The target is a NIF system FeS cluster assembly NifU N-terminal domain-containing protein from Gammaproteobacteria, possibly a single domain of it.

Target sequence: MEYWEQKPRFEIKEDGTIVSRMGTQTNCGGIASIRVRLARTTGTGITFCATQKPDWEGGKFGALVPGSAMPSSMREAVFEGAQAAYQRLGLNEGFLFELIEALVHPSDARDSKFRLAGEQAFTRWIEQQA

Starting nanobody, numbered sequentially along the chain: DVQLVESGGGLVQAGGSLRVSCAASGRTDSLFAMGWFRQAPGKEREFVAAITWSGKNTYYADSVKGRFTISRDSAKNTVYLQMNSLKPEDTAVYYCAATNIFSNPGVVEESLYNYWGQGTQVTVSS

In silico complex, binder last:
Amino acid sequence: MEYWEQKPRFEIKEDGTIVSRMGTQTNCGGIASIRVRLARTTGTGITFCATQKPDWEGGKFGALVPGSAMPSSMREAVFEGAQAAYQRLGLNEGFLFELIEALVHPSDARDSKFRLAGEQAFTRWIEQQA
Amino acid sequence: DVQLVESGGGLVQAGGSLRVSCAASGRTDSLFAMGWFRQAPGKEREFVAAITWSGKNTYYADSVKGRFTISRDSAKNTVYLQMNSLKPEDTAVYYCAATNIFSNPGVVEESLYNYWGQGTQVTVSS
């Protein structure tokens, strides 16, 4: 059993994917956890996509879902956060932001925390590219 | 997959109004945005408007800002384009499009969209 508070807020996995976590379960502000893949591309702007898993067998209880199965407002919030970071950092390069999966807690998931999780994922990843 | 069906096209006098609709069916939970493109005779297809699947963000071509409004019915998988103050230059086949990829500002680019309707004719007469 993995408790939310024992996990790091930002983590690069061995396969190169990134986990970004926001919020605590002990307040009304909500929680969000996403796993993403980021890459440089040609052109300018961020292209966002969400992983589909047609053969997905269902996750453990606790609502880990493929990115394509997230509620649309929460998925959009992740992308809004990453886009806001892109703009704040003054970037003019091309990137791919793939939302692979997310923890969508039945009662504690919030758009605002997913927005912050997306912002953190992109910002921290960019910081590590220098 | 995703199927898109347009309706509501027709003939209208200049200065008039018309609303076109696009109903989405299939795996619509994968969509990030829906929008409208149009193609006038002898011209390339051009972006008109788009809305994110949640309905929170809208985008418009400069040529239609202030006259056209895109909206989404939250209870149905249907997107509407309300076209007011129509001009003869608005005469075109209007295509509904949808994407499971999102890019800003790329939302105006035809290549972003991978699902398309058959089109509906809008004719604005003098």

All the structures and binding effects described here were computed, and none was measured.

Trial 1 made the mutation Ser54→Ala in the nanobody's CDR2. The starting design, which served as the reference, could not be placed on the target with confidence, so Ser54 had no known partners. The mutant scored below the reference. Alanine keeps the small size of serine while dropping its hydroxyl, but the mutant's placement was also uncertain, and no particular lost bond could be blamed.

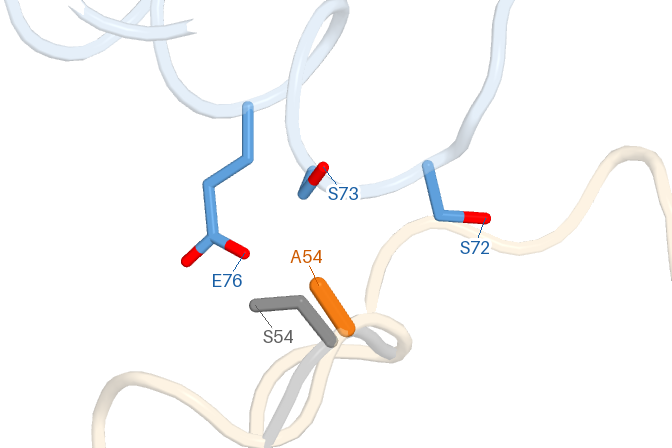
Ser54→Ala beside the target's Ser72, Ser73 and Glu76, with the old side chain in gray, the new one in orange and target residues in blue. Only one of the repeated predictions is pictured each time, with dashes for its possible hydrogen bonds; a bond that most other predictions lack is treated as absent in the text.

Trial 2 combined Thr52→Gly and Ser54→Gly, replacing two small CDR2 hydroxyl residues whose contacts were unknown. The predicted effect was negative, and no reliable pose emerged. Two glycines may have made the loop floppier while leaving no side chains there to form hydrogen bonds, though their effects could not be separated.

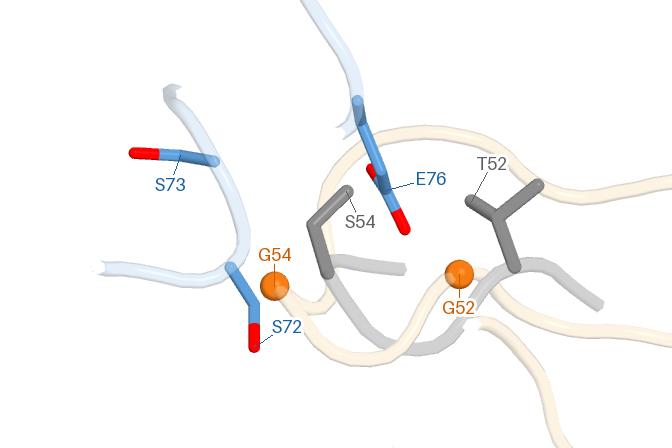
Thr52→Gly and Ser54→Gly, shown with the target's Ser72, Ser73 and Glu76.

Trial 3 put a large aromatic ring in place of the same CDR2 serine, with Ser54→Tyr. This was predicted to weaken binding. Tyrosine also carries a hydroxyl, but holds it much farther from the backbone. With the complex still unsettled, there were no dependable contacts to explain the result.

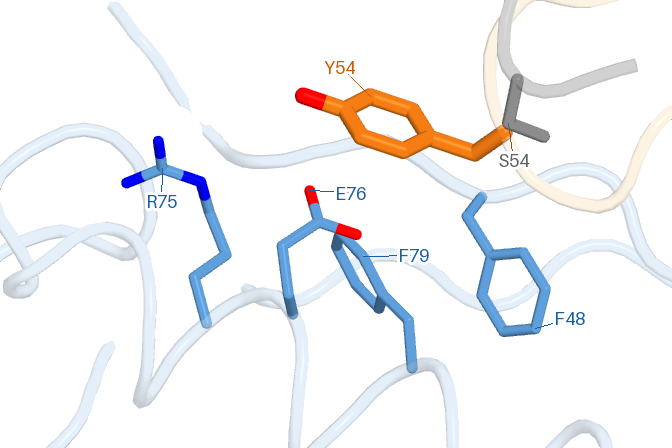
Ser54→Tyr near the target's Phe48, Arg75, Glu76 and Phe79, with the old binder laid onto the new pose.

In trial 4, Ser54→Asn kept the position polar and fairly compact, exchanging the hydroxyl for an amide. The design scored below the reference and again lacked a trustworthy pose. Smaller, larger and similarly polar replacements had now all lost to serine, suggesting that its combination of a short side chain and a hydroxyl mattered.

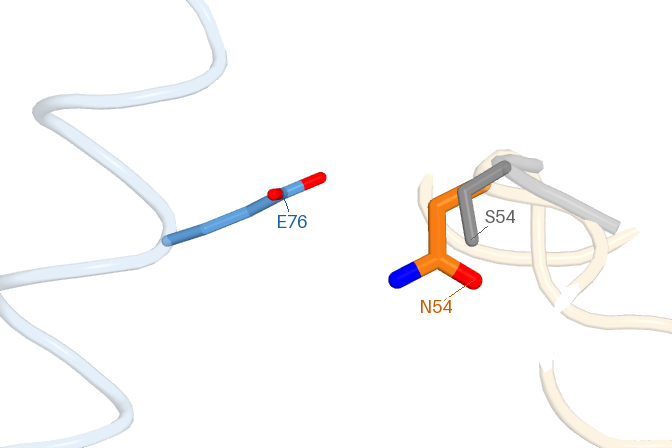
Ser54→Asn and the target's Glu76, with the old binder laid onto the new pose.

Trial 5 paired Lys56→Tyr in CDR2 with Ser103→Leu in CDR3. Neither original residue had an established contact. Together, the mutations were predicted to weaken binding. The pair traded a positive charge and a small polar group for more hydrophobic surface, but the nanobody found no definite position, and either change could have been responsible.

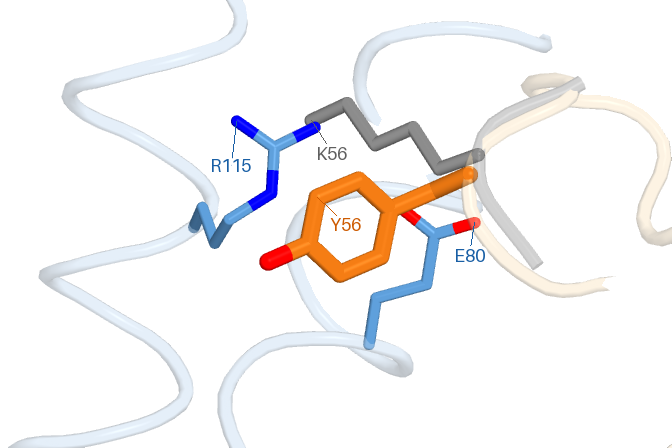
Lys56→Tyr near the target's Glu80 and Arg115, with the old binder laid onto the new pose.

Trial 6 changed that CDR2 lysine alone, through Lys56→Phe. Its predicted effect was negative. The pose remained uncertain, but both designs with an aromatic ring at position 56 had now fallen short, which hinted that a flexible, positively charged side chain was useful there.

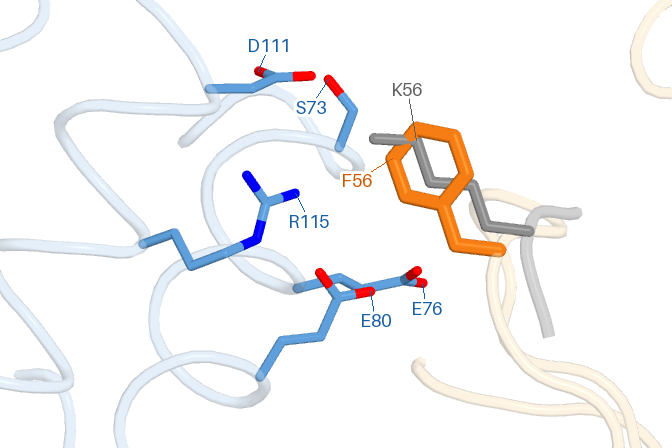
Lys56→Phe among the target's Ser73, Glu76, Glu80, Asp111 and Arg115.

Trial 7 turned to CDR3 with Phe102→His, at a residue whose partners were likewise unknown. The mutant scored below the reference. Histidine offers a smaller and more polar ring than phenylalanine, but without a credible model of the complex, the reason for the drop stayed open.

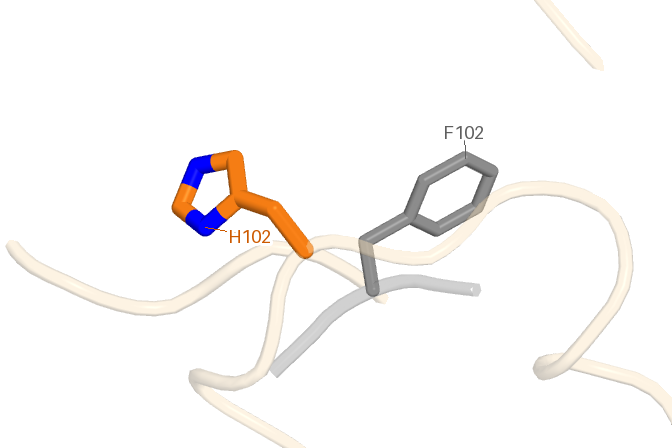
Phe102→His, with the old binder laid onto the new pose and no target residue close enough to be drawn.

Trial 8 brought together Ser30→Arg in CDR1 and Thr52→Ser in CDR2, two more sites without defined contacts. The prediction was for weaker binding. One mutation added a long cationic side chain and the other removed just a methyl group. The nanobody still did not dock convincingly, so neither could be singled out.

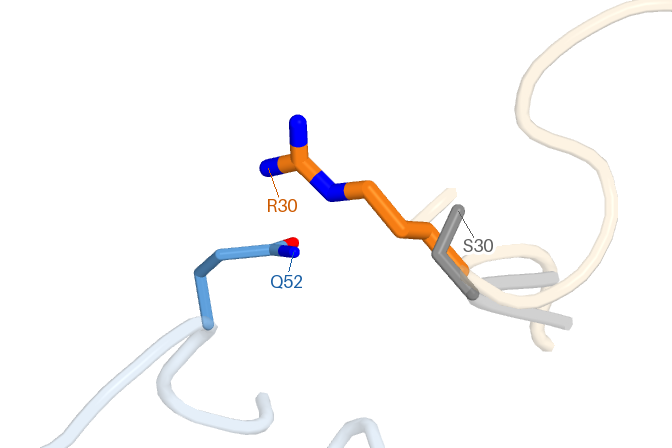
Ser30→Arg, shown with the target's Gln52.

Trial 9 enlarged the two small CDR2 residues from trial 2, using Thr52→Trp and Ser54→Leu. This design scored below the reference, with its placement still in doubt. Stripping these side chains away and making them bulky had both been unfavorable, consistent with a preference for small polar groups in this part of the loop.

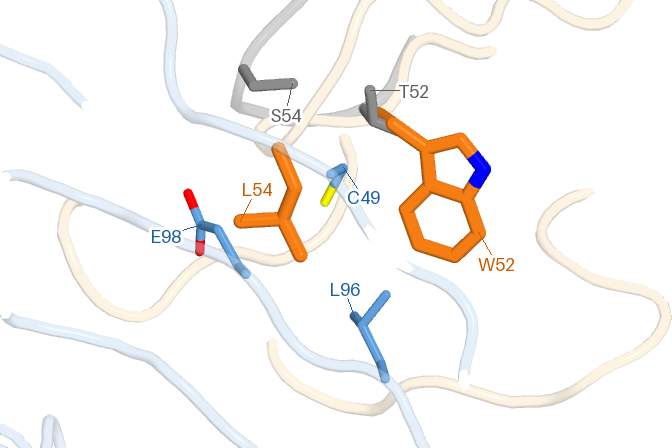
Thr52→Trp and Ser54→Leu with the target's Cys49, Leu96 and Glu98, the old binder laid onto the new pose.

Trial 10 made the single CDR3 mutation Ser103→Asn, where the serine had no assignable contacts. It was predicted to strengthen binding, and the design became the reference. A confident pose now appeared, in which Asn103 formed hydrogen bonds to the target's Thr47 and to the backbone of its Ile46, both in a strand. An asparagine amide reaches farther than a serine hydroxyl and can donate and accept bonds through separate atoms. That probably let it fasten CDR3 against the strand.

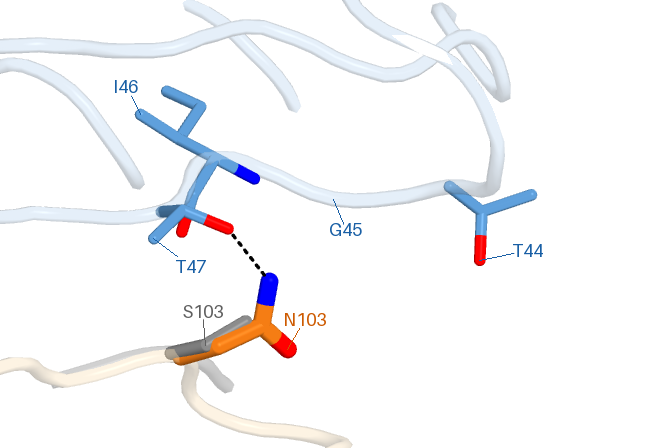
Ser103→Asn beside the target's Thr44, Gly45, Ile46 and Thr47.

Trial 11 reversed a charge farther along CDR3 with Glu109→Arg. The glutamate had no lasting contact with the target. The predicted effect was essentially neutral, and the reference was kept. Arg109 found no steady partner either, which likely explains why such a drastic chemical change mattered so little.

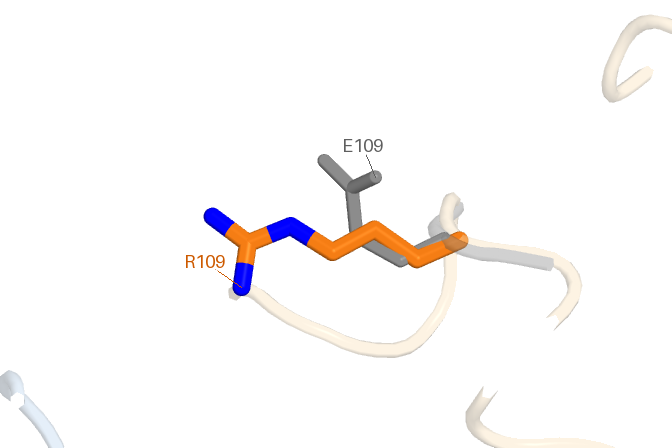
Glu109→Arg, with no target residue close enough to be drawn.

Trial 12 combined Phe102→Tyr and Asn103→Thr in CDR3. Phe102 had made a backbone-to-backbone hydrogen bond with the target's Phe48, while Asn103 had bonded to the target's Ile46 and Thr47. The pair scored far below the reference, and the confident pose was lost. Threonine, like the original serine, has a short reach and no amide, so it may have been unable to hold the strand. The added hydroxyl at position 102 could also have contributed.

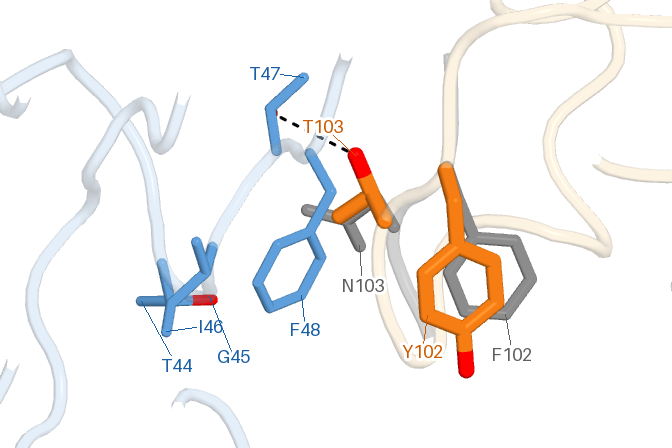
Phe102→Tyr and Asn103→Thr along the target's Thr44, Gly45, Ile46, Thr47 and Phe48.

Trial 13 tested Lys56→Arg in CDR2. The lysine had formed a salt bridge with the target's Glu80 and lay near the target's similarly charged Arg115. The predicted effect was strongly positive, making this design the new reference. Arg56 kept the Glu80 bridge, added another to the target's Asp111 and hydrogen-bonded to the backbone of its Ser73, while remaining close to Arg115. Arginine's broad guanidinium group can engage several oxygens at once, which likely suited this acidic helical surface better than lysine's single amine or the uncharged rings tried earlier. Elsewhere, the nanobody's Asn103 gained a bond to the backbone of the target's Thr44, and its Pro105 settled against that same residue. Its Ser54 stopped packing against the target's Ser72.

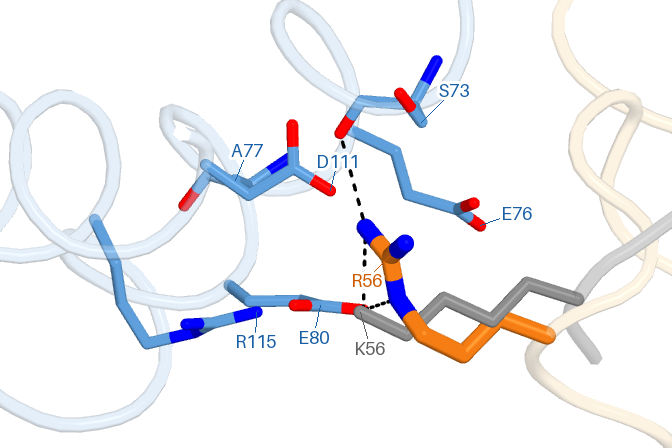
Lys56→Arg surrounded by the target's Ser73, Glu76, Ala77, Glu80, Asp111 and Arg115.

Trial 14 added a hydroxyl to a CDR1 ring through Phe32→Tyr. The phenylalanine had nestled between the target's strand and helix, touching Phe48, Cys49, Ala50, Arg75 and Phe79. The mutation was predicted to weaken binding substantially. Tyr32 still lay against Cys49, Arg75 and Phe79, and even gained a hydrogen bond to the Ala50 backbone. It no longer packed against Phe48 or Ala50, however, and the nanobody's Pro105 came away from the target's Thr44. The extra length and polarity may have fitted poorly in this largely nonpolar site, costing more than the new bond returned.

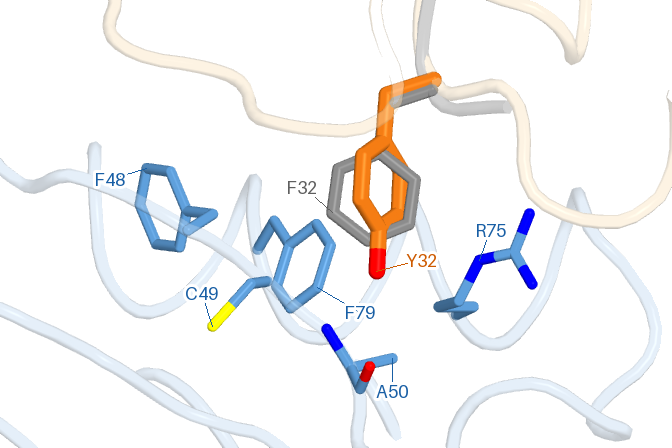
Phe32→Tyr with the target's Phe48, Cys49, Ala50, Arg75 and Phe79.

In trial 15, Phe32→Asp replaced the same well-packed ring with a short acidic side chain. The design scored far below the reference and could no longer be placed reliably. Although the target's Arg75 might seem an inviting partner for aspartate, the site probably needed hydrophobic surface. A carboxylate also pays a heavy price for shedding water among nonpolar neighbors.

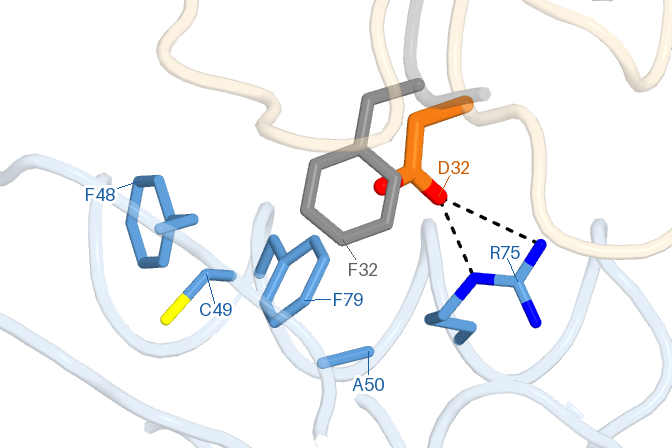
Phe32→Asp, shown with the target's Phe48, Cys49, Ala50, Arg75 and Phe79.

Trial 16 joined Trp53→Leu in CDR2 to Asn103→Gly in CDR3. The tryptophan had only grazed the target's Ser72 and Arg75, whereas the asparagine had hydrogen-bonded to its Thr44, Ile46 and Thr47. The predicted effect was strongly negative. Leu53 did pack against Ser72, but Gly103 merely brushed the strand, and the nanobody's Pro105 lost its packing with the target's Gly45. Removal of the amide and its bonds was the likelier cause, in keeping with the other results at position 103, although Trp53→Leu was not tested separately.

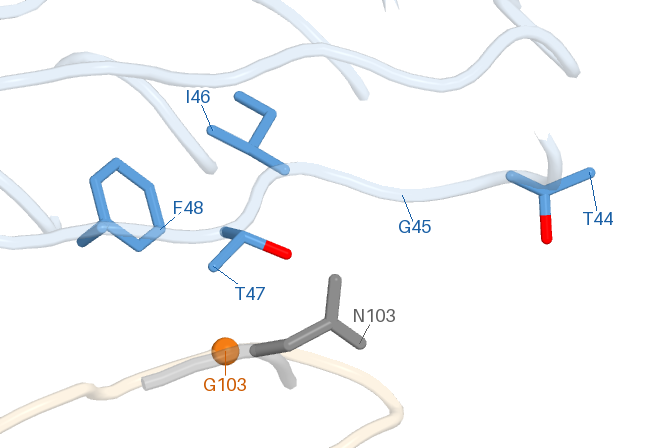
Asn103→Gly next to the target's Thr44, Gly45, Ile46, Thr47 and Phe48.

Trial 17 paired Phe32→Leu in CDR1 with Gly106→Arg in CDR3. Phe32 had rested on the target's Phe48, Cys49, Ala50, Arg75 and Phe79, and Gly106 had no consistent contact. The combination scored above the reference and replaced it. Leu32 packed against only Arg75 and Phe79, and Arg106 did not engage the target steadily. New packing appeared elsewhere, between the nanobody's Ser30, Arg56 and Asn103 and the target's Gln52, Ser73 and Ile46, respectively, while the nanobody's Ser54 drew away from Ser73. Unlike tyrosine or aspartate, leucine kept position 32 fully nonpolar, and its smaller size may have allowed the surrounding loops to sit closer. The gain could not be assigned to either mutation alone.

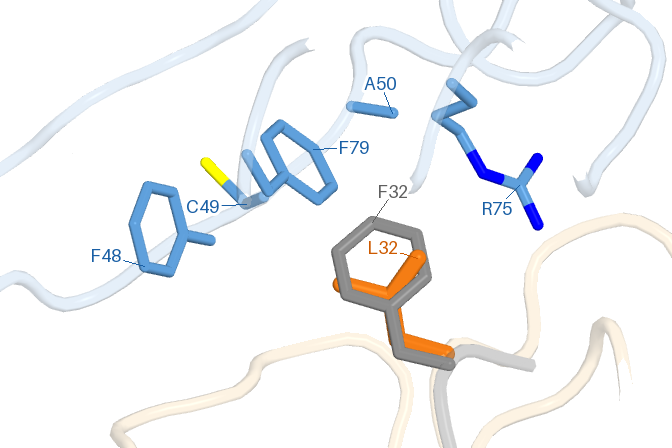
Phe32→Leu with the target's Phe48, Cys49, Ala50, Arg75 and Phe79.

Trial 18 made two CDR3 mutations, Asn104→Leu and Val108→Thr. The asparagine had been in slight contact with the target's Ile46 and Gln83, and the valine had no regular partner. The pair was predicted to strengthen binding and was carried forward. Leu104 packed against Gln83 on the target's helix, while Thr108 made no sustained contact. The nanobody's Arg56 gained a salt bridge to the target's Glu76 but gave up its packing against Ser73, and the backbone of the nanobody's Ser54 lost a hydrogen bond to Glu76. Leucine may have helped by covering the nonpolar stem of the glutamine, though an indirect contribution from Thr108 could not be excluded.

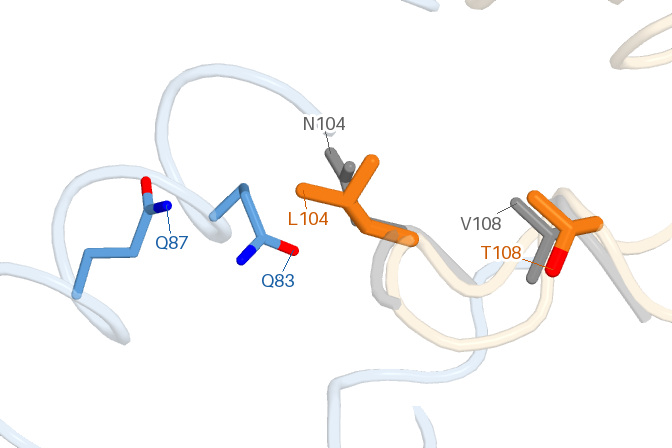
Asn104→Leu and Val108→Thr, shown with the target's Gln83 and Gln87.

The design from trial 18 was the best overall. It carried Phe32→Leu, Lys56→Arg, Ser103→Asn, Asn104→Leu, Gly106→Arg and Val108→Thr, had a confidently modelled interface and scored far above the starting nanobody.

Final sequence: DVQLVESGGGLVQAGGSLRVSCAASGRTDSLLAMGWFRQAPGKEREFVAAITWSGRNTYYADSVKGRFTISRDSAKNTVYLQMNSLKPEDTAVYYCAATNIFNLPRVTEESLYNYWGQGTQVTVSS

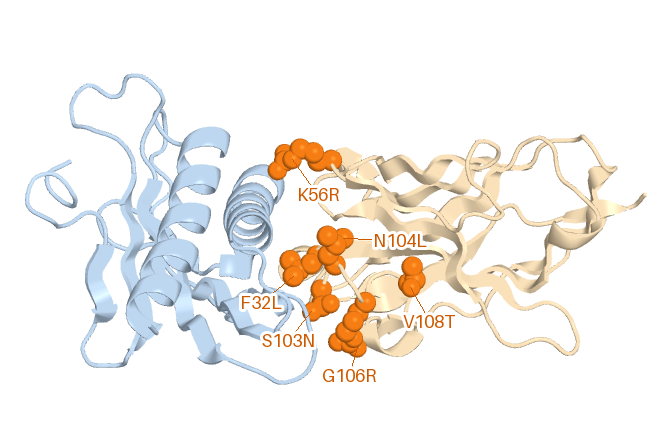
The whole final complex, with the target in pale blue, the binder in pale orange and the side chains that differ from the start as orange spheres.

The predictions favored a binder that held both the target's strand and its neighboring helical surface, and the clearest evidence came from two single mutations. Asparagine at nanobody position 103 supplied an amide for hydrogen bonds, ultimately to the target's Thr47 and the backbones of its Thr44 and Ile46. Arginine at position 56 ended up bridging the target's Glu76, Glu80 and Asp111, despite the nearby Arg115.

Around those anchors, the models favored nonpolar packing. The nanobody's Leu32 met the target's Arg75 and Phe79, its Leu104 met Gln83, and its Pro105 met Thr44 and Gly45, although both leucines arrived alongside other mutations. Its Phe102 both packed against the target's Phe48 and bonded to it through the backbone. Compact polar residues suited the acidic helix, with the nanobody's Thr52 and Ser54 bonding to the target's Glu76 and its Asn57 to Glu80. In CDR1, Arg27 bonded to the target's Gln52, and the backbones of Asp29 and Leu31 bonded to the target's Arg75.

The predictions argued most strongly against a polar or charged group at nanobody position 32 and against designs that gave up the amide at 103. More tentatively, since those trials lacked reliable poses, they disfavored aromatic rings at 56, histidine at 102 and replacement of the small hydroxyl residues at 52 and 54. Positions 106, 108 and 109 showed no steady contact with the target, and the results established no side-chain preference for them.